# Minibinder interface against a Colwelliaceae integrase

The target was an integrase from Colwelliaceae.

Target sequence: MSRKNRSLINTTNSTHATVTEQSIIFKHMLNGQRINSDQAYSVYGIKHLHSVIPRIERYVKVNREEISRKHHRTGKIRIIANYWIDDYLIGIYESAEAREELKKRQTSINIAKSRASDNRALNRLCKYSTYETVLSKLHEIYGQQAANDD

Starting binder: GYIRYVRRDYGDYFVKLYVYEDEDDDGNKIYKITAYGYSKDDEDEPLFILRALFNVKNRTLRFDPEGIDEDDADAQGLLLFARYSIALIIKELM

Structure prediction before any mutation:
Amino acid sequence: MSRKNRSLINTTNSTHATVTEQSIIFKHMLNGQRINSDQAYSVYGIKHLHSVIPRIERYVKVNREEISRKHHRTGKIRIIANYWIDDYLIGIYESAEAREELKKRQTSINIAKSRASDNRALNRLCKYSTYETVLSKLHEIYGQQAANDD
Amino acid sequence: GYIRYVRRDYGDYFVKLYVYEDEDDDGNKIYKITAYGYSKDDEDEPLFILRALFNVKNRTLRFDPEGIDEDDADAQGLLLFARYSIALIIKELM
């Protein structure tokens, strides 16, 4: 029998009061507002918006627009990225059921990309390696895949 | 025809594997293995075809997948399983 510490009844026994940078930015965009790095810093004290957005993208599509801005004093050109969530998706996300479906879909897409990358890497490995090396790599991939499915 | 047929199940999916013997241009034994990946919900149309070629002398293995949807996580997982199944069959043939 596989001894798996899968807790189907693993409950979060407490509501954590800590507000993460992710939740702050996510709430901002769910209110129908755009956000850029200057606003993230000035309004919320969040310095690295570009690192936060991908965490939100695990759950919902985030639109990105780059614009060039000229600094009024120095004339130096800056690239500013604006981020937002489409109003349609905001409406869907207000439903707990729809949020869970969106998360499942995005998770499936990410898994597909990872597996496709592994399949392409195996094709390349075969060109330069013996059967034993390929078999060893397949064992490694299957060990990792089984762990992730838990 | 084939010298061996194997079916391996993988959850709601399965692969059918057909093993053929042949020789390369120098007379060395090769095994050609064709794997068809299926969903148990549609056994008439494969999700992919995976062809493999193993040269016994050189101990080289090549794969050539066809028809795979890069955005289908289950098909991609089954393709990995098919590669592994082929490798295990080769181990048994040696």

Nothing here was measured experimentally: all structures and binding effects are computational predictions.

## The start of the binder's helix and the loop before it

The first mutant changed A to K at position 73, early in the binder's helix. The alanine lay against the target's I111 and A112, and its backbone hydrogen-bonded to R115. The resulting binder was predicted to bind about as tightly as the starting design, which remained the running best. Lysine kept those contacts and also reached the target's S108, so the site apparently had room for a long, flexible side chain but offered little reward for it.

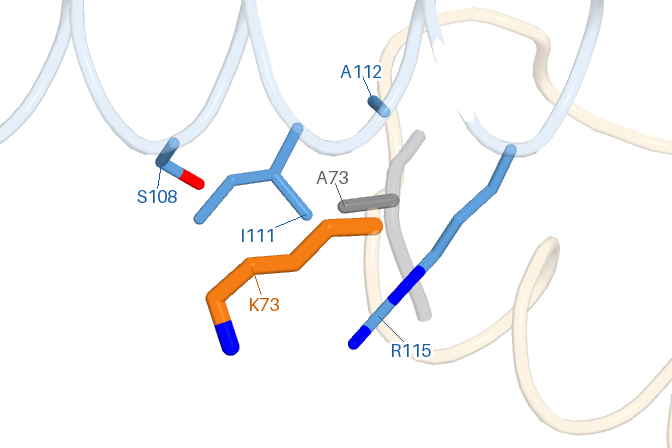
A to K at binder position 73 beside target S108, I111, A112 and R115, with the old side chain gray, the new one orange and target residues blue. In every panel, a dashed line is a polar contact in that particular model; the text counts only contacts that most of the models share.

The next mutation was G to F at position 77, a helical turn further on, where glycine only grazed the target's R115 and Q145. Predicted affinity went up, and this mutant became the running best. The ring settled against target R115, Y142, Q145 and A146, while the binder's L80 shifted from R115 to Q145. Filling the space left by glycine probably outweighed the hydrogen bonds lost from binder Y10 to Q145 and from binder Q76 to the A116 backbone.

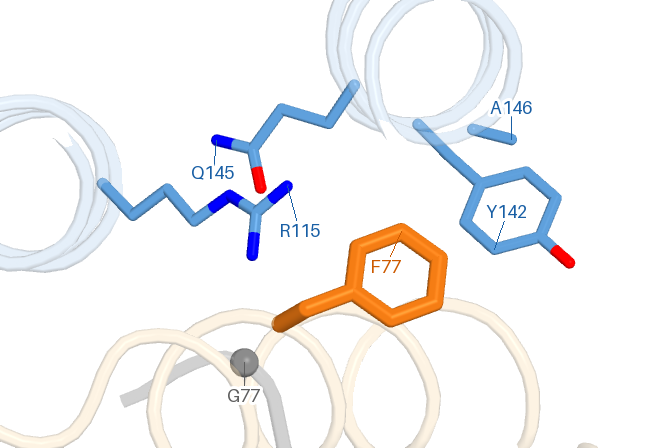
G to F at binder position 77, with target R115, Y142, Q145 and A146.

In the loop before the helix, E to L at position 70 replaced a glutamate that rested on the target's A116 and formed a salt bridge with R120. With leucine in place, the binder underperformed the running best in the prediction. Leucine found no stable partner, and new contacts from binder Y10 and E66 did not compensate. The value of this position likely lay in pairing a negative charge with the arginine.

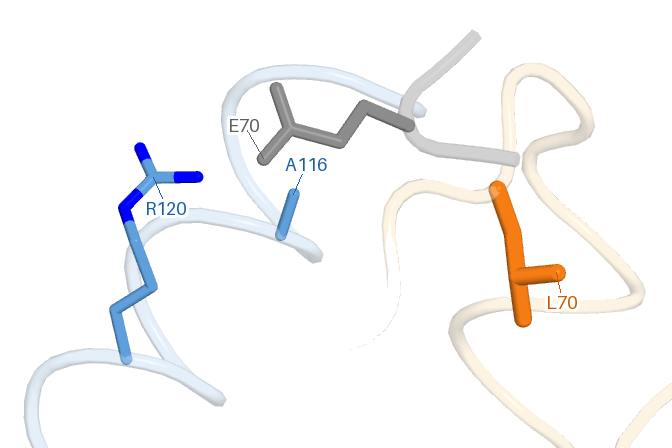
E to L at binder position 70, with target A116 and R120.

## The edge near target Y131

One mutant combined R to E at position 59, in the binder's fifth strand, with A to G at position 87, in its helix. Both original residues made backbone hydrogen bonds with the target's Y131, and R59 also formed a salt bridge with E132. Once both mutations were in the sequence, predicted affinity was lower, and neither was kept. The backbone bonds survived, but the salt bridge was gone. Placing an acid near E132 was a plausible cause, although glycine could also have loosened the helix.

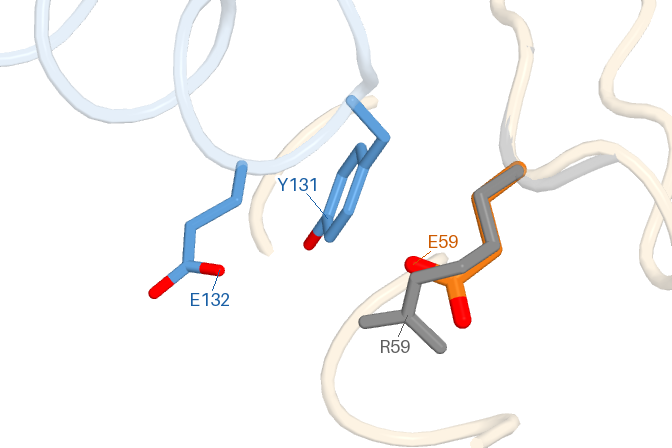
R to E at binder position 59, with target Y131 and E132.

## Polar contacts around target N119

The mutation Q to V at position 76 removed a helix glutamine that lay along the target's R115 and A116 and hydrogen-bonded to N119. Computed affinity moved sharply downward. Valine touched only R115, the bonds to N119 disappeared, and the binder's L79 lost its contact with N119 too. A short, nonpolar side chain could not stand in for the amide, and its branching next to the backbone may have suited the helix poorly.

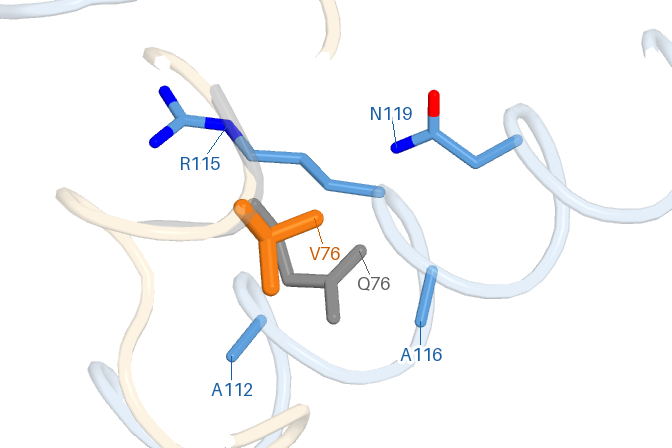
Q to V at binder position 76, with target A112, R115, A116 and N119.

Another mutant paired R to G at position 62 with R to L at position 83. From the fifth strand, R62 hydrogen-bonded to the backbone of the target's C126; from the helix, R83 hydrogen-bonded to N119 and N123 and leaned on L138. Binding was expected to fall far below that of the running best. The mutant could not be placed on the target reliably, so its contacts were unknown. Neither replacement could supply arginine's side-chain hydrogen bonds, but the pair did not reveal which loss mattered more.

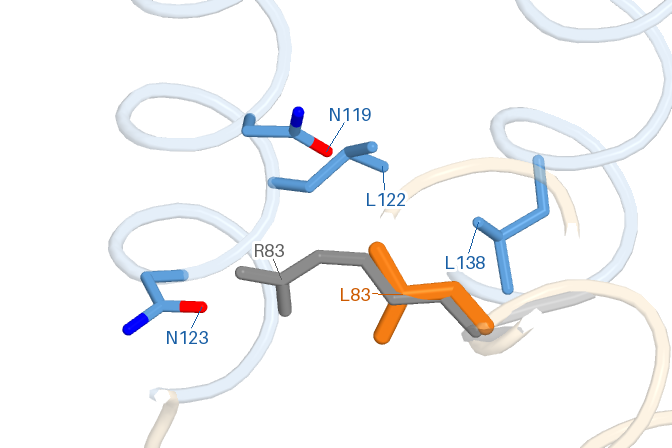
R to L at binder position 83, overlaid on the earlier design's pose, with target N119, L122, N123 and L138.

Q to I at position 76 again replaced the glutamine that touched the target's R115 and A116 and bonded to N119. The resulting binder was predicted to be much looser than the running best, and no dependable bound structure emerged. Isoleucine, like valine, is nonpolar and beta-branched. Together the two mutants suggested that hydrophobic bulk was no substitute for glutamine's polar reach.

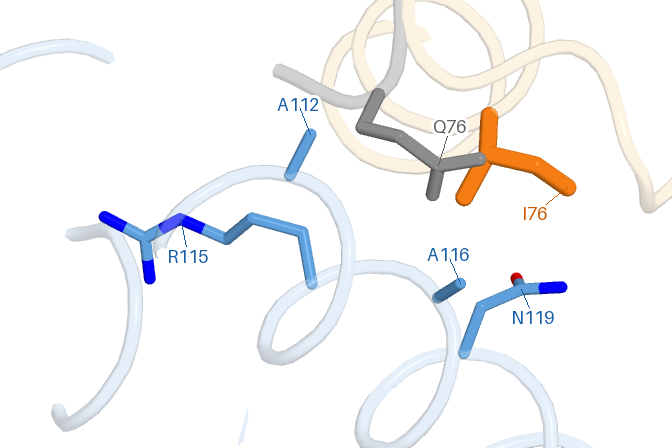
Q to I at binder position 76, with target A112, R115, A116 and N119.

## Packing along the binder's helix

The next mutant carried D to Y at position 71 and Y to A at position 84. The loop aspartate only brushed the target's I109, A112 and K113, whereas the helix tyrosine covered L135, L138, H139 and Y142 and hydrogen-bonded to H139. Modelled affinity went down, and both mutations were dropped. The new Y71 lay against target I109 and K113, but A84 scarcely reached L138. Uncovering that largely hydrophobic patch probably cost more than the loop gained, though neither mutation was tested alone.

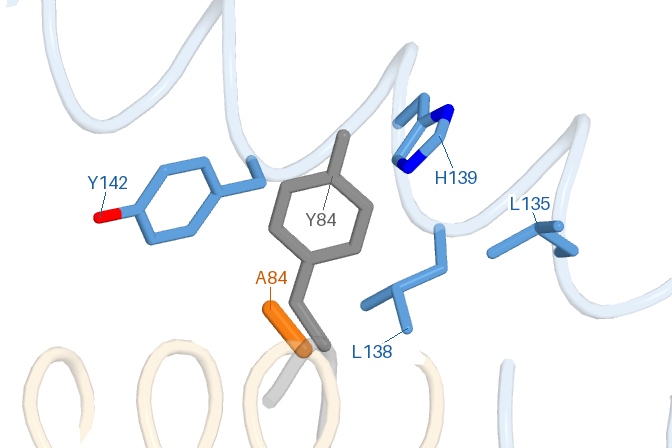
Y to A at binder position 84, with target L135, L138, H139 and Y142.

A to V at position 73 returned to the alanine beside the target's I111, A112 and R115. With valine in place, the binder was predicted to underperform the running best by a wide margin, and its position on the target was uncertain. Since lysine had been tolerated, size alone was an unlikely explanation. Valine's branch next to the backbone may have crowded this close approach or destabilized the start of the helix.

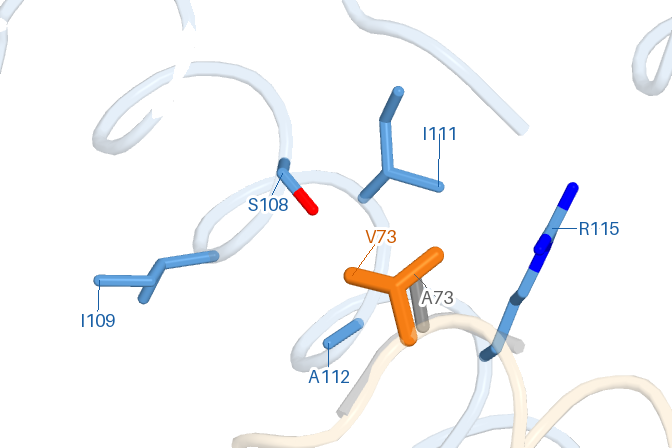
A to V at binder position 73, overlaid on the earlier design's pose, with target S108, I109, I111, A112 and R115.

In the middle of the helix, L to G at position 80 removed a side chain that nestled against the target's I141, Y142 and Q145. Once glycine was in the sequence, predicted affinity was far lower. It made only glancing contact with target N119, L138 and Y142, while the binder's F77 lost A146 and its F81 lost Y142. The mutation likely left a cavity at the center of the interface and made the helix more flexible.

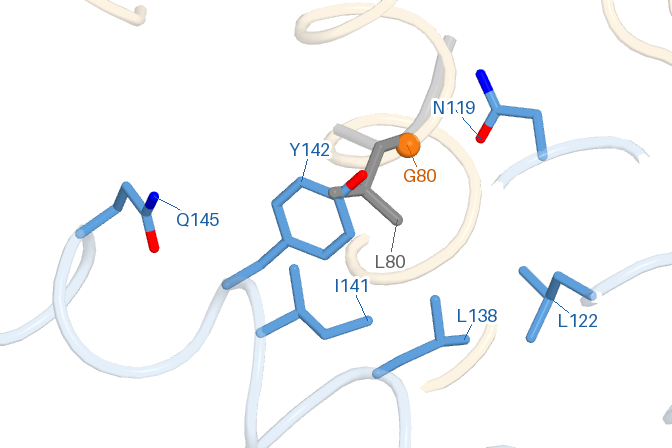
L to G at binder position 80, with target N119, L122, L138, I141, Y142 and Q145.

## The binder's strands and neighboring helix positions

R to E at position 62 came with D to S at position 71. The arginine had bonded to the target's C126 backbone, and the aspartate had sat loosely near I109, A112 and K113. Computed affinity hardly moved, so the running best stood. E62 had no lasting contact, and S71 only skimmed target A112. R62 thus appeared dispensable, which pointed to the loss of R83 as the likelier problem in the earlier double mutant, although glycine at position 62 could have disturbed the strand.

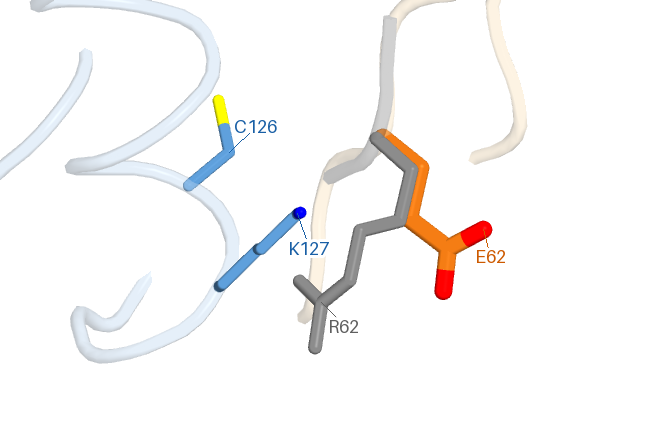
R to E at binder position 62, with target C126 and K127.

The following mutant joined L to M at position 61 with F to K at position 77. The strand leucine lightly touched the target's C126, Y131 and V134, and the phenylalanine lay against R115, Y142, Q145 and A146. Binding was expected to decrease relative to the running best, and the pair was not kept. M61 rested on target Y131. K77 retained R115 and Q145 and formed a salt bridge with D149, but gave up Y142 and A146 and brought positive charge near R115. Lost aromatic packing and repulsion were plausible causes, though the methionine's share was unresolved.

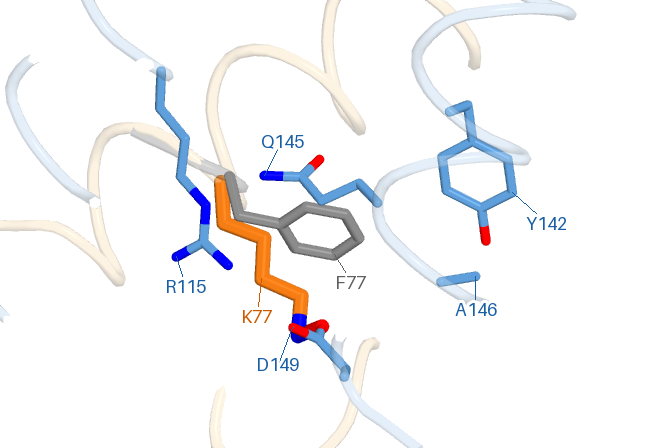
F to K at binder position 77, with target R115, Y142, Q145, A146 and D149.

Next came F to M at position 54, in the fourth strand, together with L to M at position 80. F54 lay on the target's Y131, and L80 on I141, Y142 and Q145. The resulting binder was predicted to be tighter and became the running best, carrying both methionines along with F77. M54 stayed on Y131, while M80 kept leucine's partners and extended to target D118, N119 and L122. The binder's L61 also settled onto Y131, and its F63 gained a backbone hydrogen bond with N123. Methionine's longer, flexible chain may have filled the space between the target's helices more completely, but the gain could be credited only to the pair.

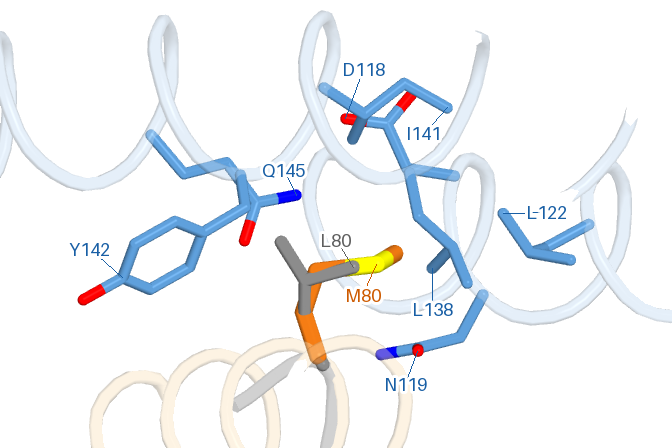
L to M at binder position 80, with target D118, N119, L122, L138, I141, Y142 and Q145.

## The two ends of the binder's helix

P to I at position 65, in the fifth strand, was combined with A to V at position 73. The proline had only fleeting contact with the target's N123; the alanine touched I111 and A112 and made a backbone hydrogen bond with R115. Predicted affinity went down steeply, and the running best was retained. I65 remained marginal. V73 still touched I111 and A112, but its bond to R115 was lost, as were backbone bonds from binder Q76 to N119 and binder F63 to N123. Given its earlier effect alone, valine was the likely cause.

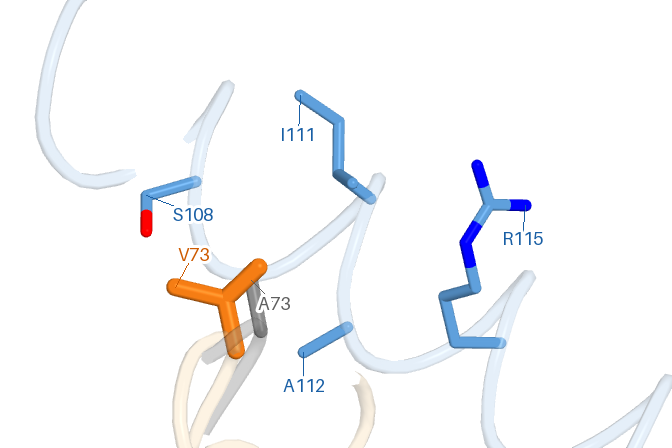
A to V at binder position 73, with target S108, I111, A112 and R115.

D to N at position 74 was paired with A to G at position 87. The aspartate sat near the like charge of the target's D149, and the alanine's backbone bonded to Y131. With both in place, the binder roughly matched the running best in the prediction, and neither was adopted. N74 removed the charge pairing and just grazed target R115, while G87 kept the backbone bond. Unless the two effects canceled, glycine was tolerated here, which suggested that the charge reversal at position 59 had driven the earlier loss.

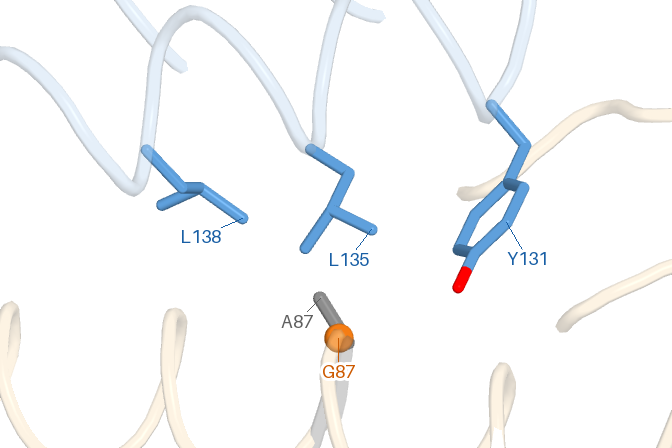
A to G at binder position 87, with target Y131, L135 and L138.

## What the target wants from a binder

The best design overall carried F to M at position 54, G to F at position 77 and L to M at position 80. It was predicted to bind far better than the starting design, with a confidently modelled interface.

Final binder: GYIRYVRRDYGDYFVKLYVYEDEDDDGNKIYKITAYGYSKDDEDEPLFILRALMNVKNRTLRFDPEGIDEDDADAQFLLMFARYSIALIIKELM

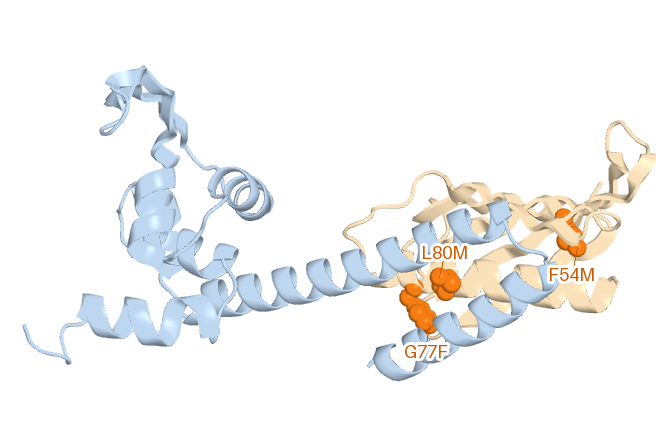
The whole final complex, with the target pale blue, the binder pale orange and the side chains that differ from the start shown as orange spheres.

The predictions favored a binder helix presenting large, mostly hydrophobic side chains to the target surface around L138, I141 and Y142. That meant phenylalanine at position 77, leucine or methionine at 80 and probably tyrosine at 84. Methionine at 80 was favored in combination with methionine at 54.

Beside this core, the predictions favored specific polar partners: binder Q76 for target N119, binder E70 for target R120 and, on evidence from paired mutations, binder R83 for target N119 and N123 and binder R59 for target E132. Position 73 accepted alanine or unbranched lysine, while positions 62, 71, 74 and 87 appeared more permissive.

The predictions argued against valine at position 73, valine or isoleucine at 76, leucine at 70 and glycine at 77 or 80. Less directly, they also disfavored glutamate at 59, lysine at 77, leucine at 83 and alanine at 84.